Scientist: The target is subunit IIB of a PTS sugar transporter from Dielma fastidiosa. Its sequence is: MNILLCCSGGFSTSLVVSKMKEAAKQKGVDCRIWAVGEKDIDENLPKADIVMLAPQIAYRAGDFELRCRQADKKFVMIGQLDYGRCNGENILTQALEALS

The starting antibody Fv is: VH: QVQLTESGPGLVAPSQSLSITCTVSGFSLTYAEIHWVRQPPGKGLEWLVVIQGTGDPDYNSALKSRLSISKDNSKSQVFLKMNSLQTDDTAMYYCARGQVIEYWGQGTTLTVSS VL: DIELTQSPATLSVTPGDSVSLSCRASQSVGSVLHWYQQKSHESPRLLIKYASVPLSGIPSRFSGSGSGTDFTLSINSVETEDFGMYFCQQSFFEEYTFGGGTKLEIK

Here is the predicted structure of the unmutated complex.
């Protein structure tokens, strides 16, 4: 399964992805996890099964949900607290729920 | 198909504790996000608590000192406890699933009366 | 704590009328705001997620708009099945909040 994070960039997003990969290993889940900025979503969307939107760009949630729906892809918002704490296990589990 | 079913005591006296169970079917609690929401008669919806698929909870801050939530994934059950019940805790209690809450149980009524 | 204020508290209309229901947040929730319908003696039903995205199977007369703090649910040409309660709900913060509701009733 292919999990795409859409973010504004920066160190916090890299750490979130790293923590999600650690959680995936511990759960025995086979997945790809990567992040892009808003401007790169169109090129990456075909490769994804699910898009997870960072809270810093939550004003785009309706637009991105609609774009994901039109492309037959799943969409999830990352929570403020999970993102700020880099809680990769919670974030991964939300993606797994949406894909299940 | 996704189903959630609440079961509880119906009637309790003030100062006692509520214990209600949400039994789910058609999905696994391992990944599921489950919420409790209540609605007093003729009034609006009040969010109480969520338990994440990981088991992590988040509580309504106004009620946190009286609430606890837990689950048993193997039994497909989520448990809500509320202490120190008062008459204004009389409500319909719903369990519901999803980060965006989409699937709701039918609810169970709690009446707090002497 | 974030508050969602819904207005008006009650809308009395004739079938065929078009209406708008307001939800205002005390601080920005981005677009992470959802709309529910609740008919008498039923559980809530999700209509619109993320301010503007209807669920599959929701009649096209329902639409949502807004972002930040001001949100609107619009119903074009109200049908008799649409009467009931409407709630907004935010999930931007970990502590979810429902608005107080708007009752849509027959005139």
């Amino acid at each position: 399964m292919n999990i795409l994070l859409c973010c504004s960039g920066g160190f916090s997003t890299s750490l979130v992805v790293s923590k999600m990969k650690e959680a995936a290993k511990q759960k025995g889940v086979d997945c790809r996890i990567w992040a892009v900025g808003e401007k790169d979503i169109d090129e990456n969307l075909p490769k994804a099964d699910i898009v997870m939107l960072a809270p810093q760009i939550a004003y785009r949630a309706g637009d991105f949900e609609l774009r994901c729906r039109q492309a037959d892809k799943k969409f999830v918002m990352i929570g403020q607290l999970d993102y700020g704490r880099c809680n990769g296990e919670n974030i991964l589990t939300q993606a797994l729920e949406a894909l299940s | 198909q996704v189903q959630l079913t609440e079961s509880g005591p119906g009637l309790v006296a003030p100062s006692q504790s509520l214990s209600i169970t949400c039994t789910v079917s058609g999905f696994s609690l391992t990944y599921a996000e489950i919420h409790w929401v209540r609605q007093p008669p003729g009034k609006g919806l009040e969010w109480l608590v969520v338990i994440q698929g990981t088991g992590d909870p988040d509580y309504n801050s106004a009620l946190k000192s009286r609430l606890s939530i837990s689950k048993d994934n193997s039994k497909s059950q989520v448990f809500l406890k509320m202490n120190s019940l008062q008459t204004d805790d009389t409500a319909m209690y719903y369990c519901a699933r999803g980060q965006v809450i989409e699937y709701w149980g039918q609810g169970t009524t709690l009446t707090v009366s002497s | 704590d974030i508050e969602l204020t819904q207005s008006p508290a009650t809308l009395s209309v004739t079938p065929g009328d078009s209406v708008s229901l307001s939800c205002r947040a005390s601080q920005s929730v981005g677009s992470v705001l959802h709309w529910y319908q609740q008919k008498s003696h039923e559980s809530p039903r999700l209509l619109i997620k993320y301010a503007s995205v209807p669920l599959s199977g929701i009649p096209s007369r329902f639409s949502g708009s807004g972002s930040g703090t001001d949100f609107t649910l619009s119903i074009n040409s109200v049908e008799t099945e649409d009467f009931g309660m409407y709630f907004c709900q935010q999930s931007f913060f970990e502590e979810y909040t429902f608005g107080g509701g708007t009752k849509l009733e027959i005139k």

Where does it sit?

Colleague: On a largely helical surface, including Ala58 to Arg69 and Glu89 to Glu97, with a strand from Phe75 to Gly79. Antibody residues carry HC or LC, for heavy or light chain, and are numbered sequentially along each; unlabelled residues are the target's. All structures and binding effects here are computed, not measured.

Scientist: Quick sanity check on HC G53T: gain, loss, or wash?

Colleague: A large predicted loss. HC Gly53, in CDR-H2, only grazes Thr93, and the mutant cannot be placed reliably. The loop may need glycine's small size or flexibility.

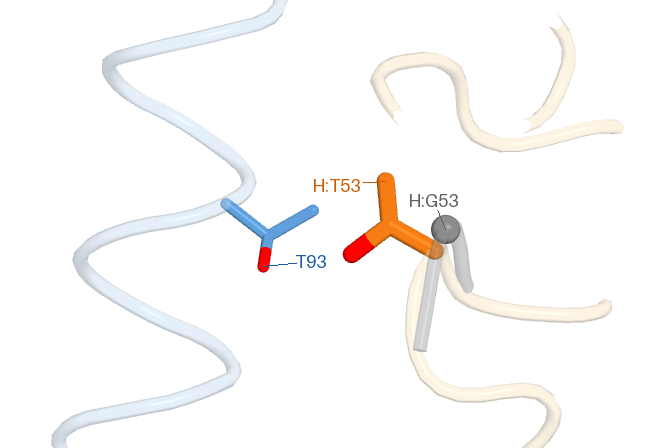
HC G53T overlaid on the earlier pose near Thr93, with the old side chain gray, the new one orange and target residues blue. These views use one predicted model apiece and draw its polar contacts as dashes; the text goes by what most predictions agree on, which may be fewer bonds.

Scientist: Should LC K49A go into the affinity-maturation round?

Colleague: No; it is predicted to undermine binding badly. Framework residue LC Lys49 forms a salt bridge with Glu65. Alanine has neither the reach nor the charge for that, which may be why no convincing pose emerges.

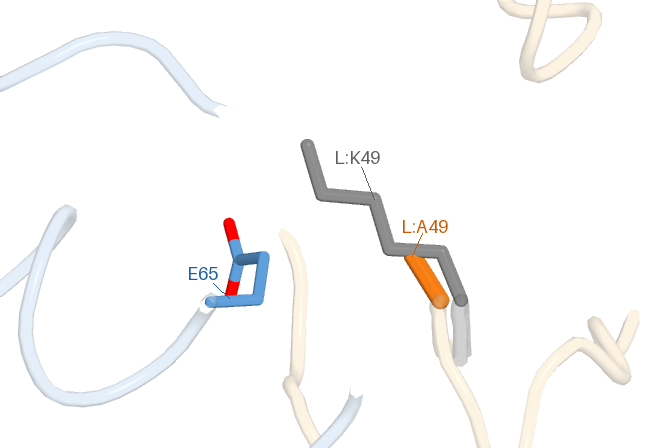
LC K49A beside Glu65.

Scientist: Is LC E94S neutral as far as binding goes?

Colleague: No, it's predicted to be beneficial, and becomes the reference, our best design so far. In CDR-L3, glutamate hydrogen-bonds to the backbone of Gln80 and Leu81; serine keeps only the packing against Leu81. Perhaps those bonds don't repay the cost of partly burying a charge.

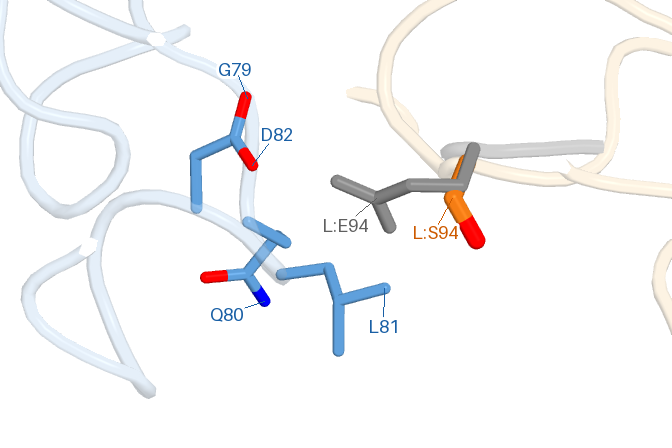
LC E94S with Gly79, Gln80, Leu81 and Asp82.

Scientist: LC Y50K: gain, loss, or wash?

Colleague: A heavy loss in the model. LC Tyr50, in CDR-L2, lies against Ala61, Glu65, Phe75 and Met77, while the mutant has no dependable pose. Lysine probably substitutes poorly for a ring on this mostly nonpolar patch.

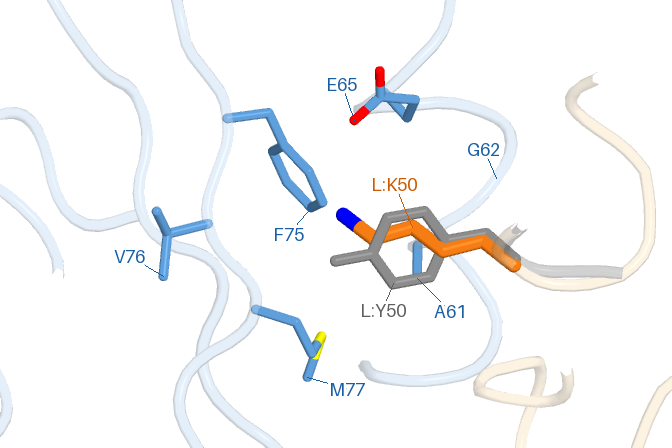
LC Y50K overlaid on the earlier pose, near Ala61, Glu65, Phe75 and Met77.

Scientist: Should HC Y31G go forward?

Colleague: No; predicted binding is far weaker. In CDR-H1, tyrosine covers Thr93, Leu96 and Glu97, whereas glycine hardly reaches that helix. HC Glu33 also replaces HC Gln52 in bonding to Gln94, but lost packing is the likelier cause.

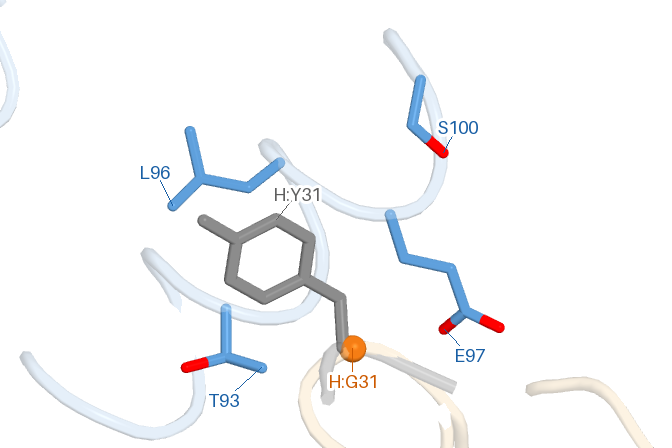
HC Y31G facing Thr93, Leu96, Glu97 and Ser100.

Scientist: Is LC S31K a neutral swap?

Colleague: No, it's predicted to be detrimental. This CDR-L1 position keeps its backbone bond with Ala58 and its packing against Tyr59, but loses the hydrogen bond to Tyr59's backbone. Serine's short hydroxyl seems better placed for that.

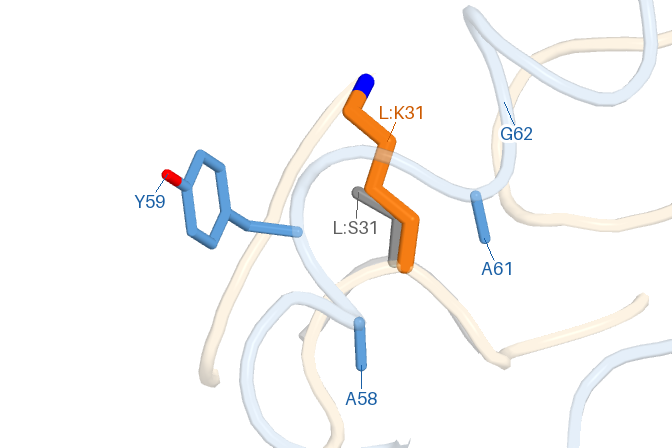
LC S31K near Ala58 and Tyr59.

Scientist: Quick check on HC A32K/LC V32F: gain, loss, or wash?

Colleague: A large predicted loss, with no trustworthy pose. In the reference, HC Ala32 in CDR-H1 skims Glu97, and LC Val32 in CDR-L1 rests against Met77. Either larger side chain might crowd the interface; their effects can't be separated.

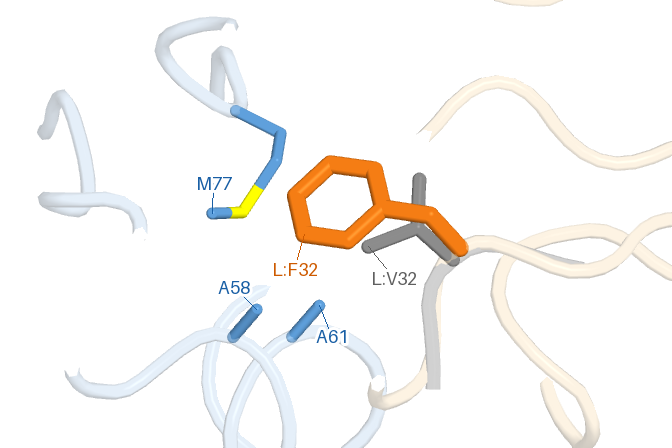
LC V32F overlaid on the earlier pose, near Ala58, Ala61 and Met77.

Scientist: Does HC A32Y belong in the maturation round?

Colleague: No; it is expected to weaken binding severely. Alanine's contact with Glu97 is marginal, yet tyrosine leaves the complex without a reliable arrangement. That suggests limited room, though there are no new contacts to confirm it.

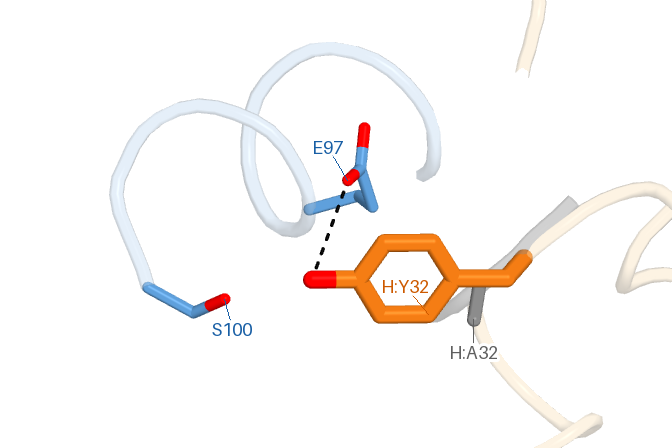
HC A32Y near Glu97 and Ser100.

Scientist: Is HC E33Q neutral for binding?

Colleague: No, it's a predicted improvement, and joins LC E94S in the reference. HC Glu33, in CDR-H1, puts a negative charge beside Glu97. Glutamine keeps the backbone hydrogen bond to that residue and adds another, plausibly turning repulsion into attraction. HC Gln99 also picks up a bond to Gln94.

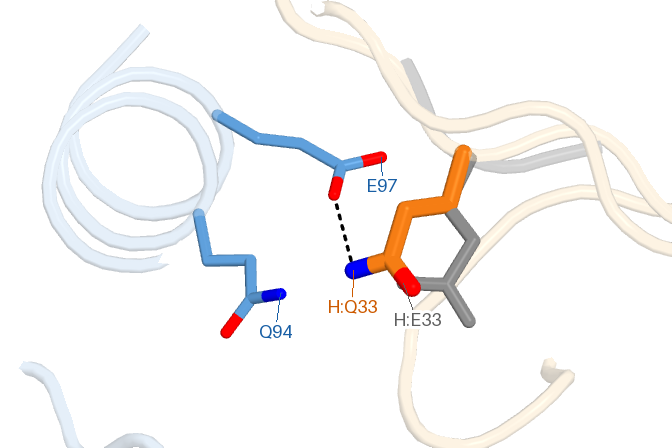
HC E33Q with Gln94 and Glu97.

Scientist: And HC Y31L: gain, loss, or wash?

Colleague: A computed wash, so tyrosine stays. Leucine holds Leu96 and Glu97 but not Thr93. HC Gln33 loses a hydrogen bond to Glu97 while HC Asp56 gains one to Asn87. An aromatic ring appears dispensable here.

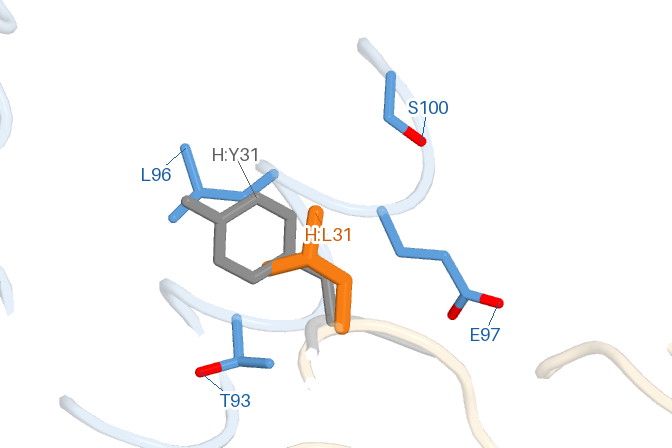
HC Y31L facing Thr93, Leu96, Glu97 and Ser100.

Scientist: Should HC D56E/LC K49R go into the round?

Colleague: Optional; predicted binding is about the same, and the reference stands. Arginine preserves the salt bridge to Glu65. In CDR-H2, the longer glutamate keeps the bond to Asn90, adds one to Asn87 and pairs with Arg85. It also approaches the negative Asp82, which may offset those gains.

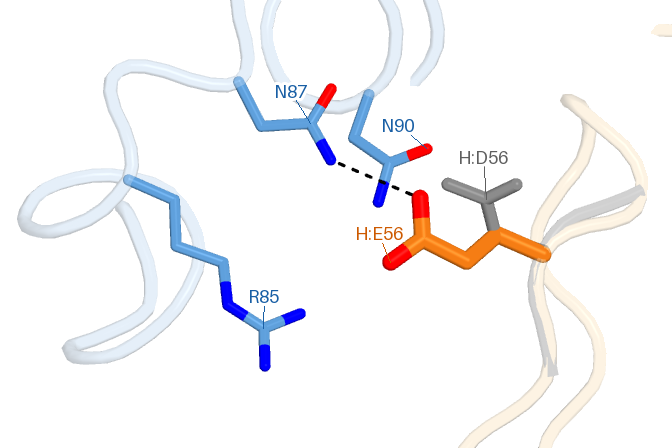
HC D56E with Arg85, Asn87 and Asn90.

Scientist: Is LC F92W a neutral change?

Colleague: No, the model finds it detrimental. Both rings contact Pro55, Ala58 and Gln80 from CDR-L3, but tryptophan loses the backbone-to-backbone bond with Gln80, and HC Gln99 loses its bond to Gln94. The extra bulk may displace the loop.

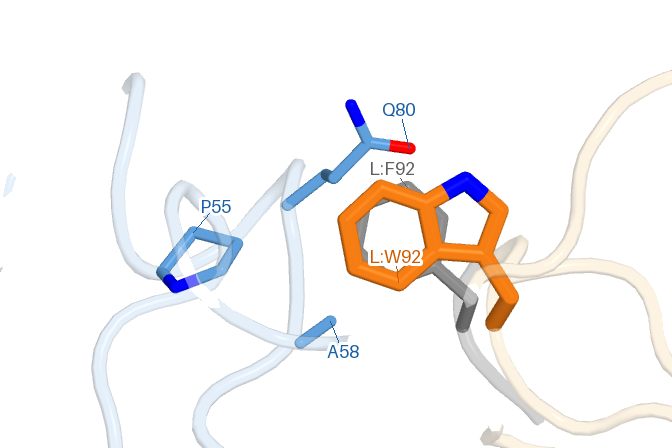
LC F92W against Pro55, Ala58 and Gln80.

Scientist: HC A32Y again, now alongside HC Gln33: gain, loss, or wash?

Colleague: Still a large predicted loss. This time tyrosine lies against Glu97 and hydrogen-bonds to its backbone and to Ser100. However, Glu97 loses its salt bridge with HC Arg97 and a bond with HC Gln33, and HC Tyr31 leaves Thr93. The new contacts seem to displace more valuable ones.

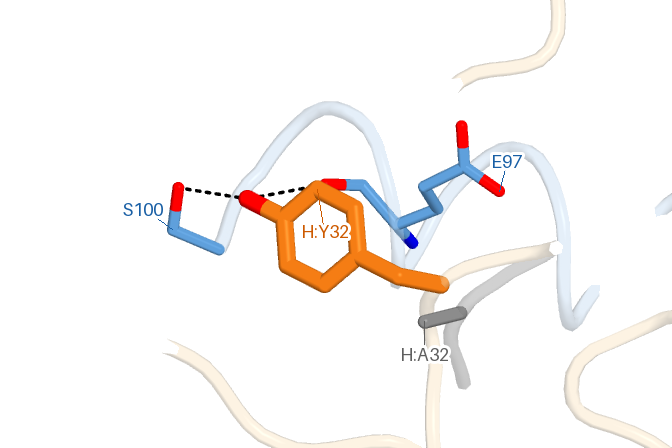
HC A32Y beside Glu97 and Ser100.

Scientist: Should HC Q52L/HC D56S be carried forward?

Colleague: No; the pair is predicted to undermine binding. Leucine still touches Asn90 but cannot make glutamine's hydrogen bond to Gln94, and serine gives up aspartate's bond to Asn90. Either loss in CDR-H2 could be responsible.

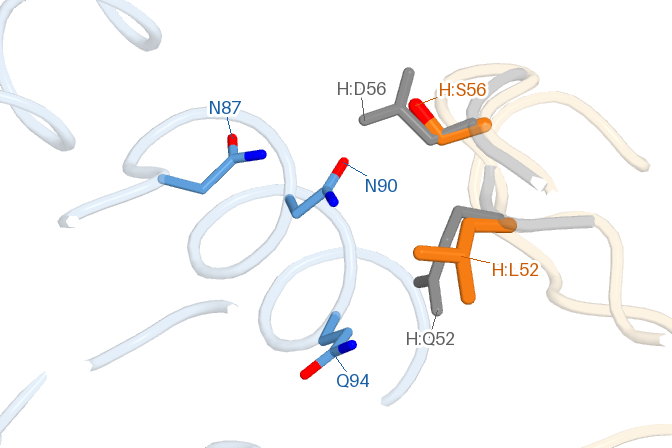
HC Q52L/HC D56S with Asn87, Asn90 and Gln94.

Scientist: Is HC Y31I/LC F92L neutral?

Colleague: No, it's predicted to be beneficial, and both swaps enter the reference. Isoleucine retains Thr93, Leu96 and Glu97. Leucine keeps Pro55, Ala58 and the backbone bond with Gln80, though it stops packing against Gln80. Elsewhere, HC Ala32 settles against Glu97, HC Asp56 bonds to Asn87, and HC Gln99 gains contact with Val76 while losing its bond to Gln94. Smaller hydrophobic side chains may allow a closer fit, but neither swap can be credited alone.

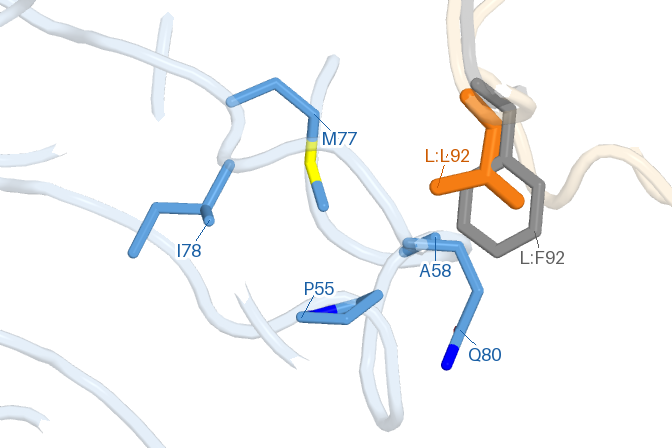
LC F92L with Pro55, Ala58, Met77, Ile78 and Gln80.

Scientist: Sanity check on LC F93V: gain, loss, or wash?

Colleague: A predicted wash, so phenylalanine stays. This CDR-L3 ring leans on Gln80, which valine scarcely reaches, suggesting that the contact contributes little.

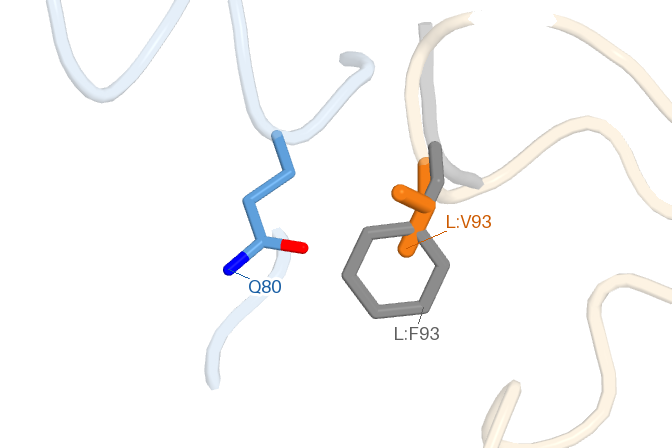
LC F93V beside Gln80.

Scientist: Which design comes out best overall?

Colleague: The one carrying HC Y31I/HC E33Q/LC F92L/LC E94S. It is predicted to bind far better than the start, with a confidently modelled interface. Its sequence is: VH: QVQLTESGPGLVAPSQSLSITCTVSGFSLTIAQIHWVRQPPGKGLEWLVVIQGTGDPDYNSALKSRLSISKDNSKSQVFLKMNSLQTDDTAMYYCARGQVIEYWGQGTTLTVSS VL: DIELTQSPATLSVTPGDSVSLSCRASQSVGSVLHWYQQKSHESPRLLIKYASVPLSGIPSRFSGSGSGTDFTLSINSVETEDFGMYFCQQSLFSEYTFGGGTKLEIK

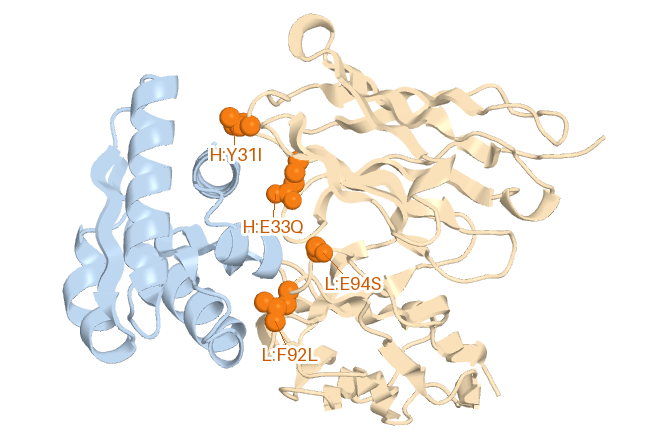
The final complex, with the target pale blue, the antibody pale orange and the changed side chains as orange spheres.

Scientist: So what does this target want from a binder?

Colleague: Around Glu97, the predictions favor neutral, polar HC Gln33, positive HC Arg97, and a hydrophobic side chain at HC 31 to cover the helix. Asn90 and Gln94 suit hydrogen-bonding partners such as HC Gln52, HC Thr54 and HC Asp56.

On the other chain, they favor a positive charge at LC 49 for Glu65, the ring of LC Tyr50 over Phe75 and Met77, and serine at LC 31 and LC 94. LC 92 suits a moderate hydrophobic side chain that preserves the backbone bond with Gln80.

They argue against enlarging HC Gly53 or HC Ala32, placing an acid beside Glu97, putting tryptophan at LC 92, and stripping away the packing at HC 31 or the charge at LC 49.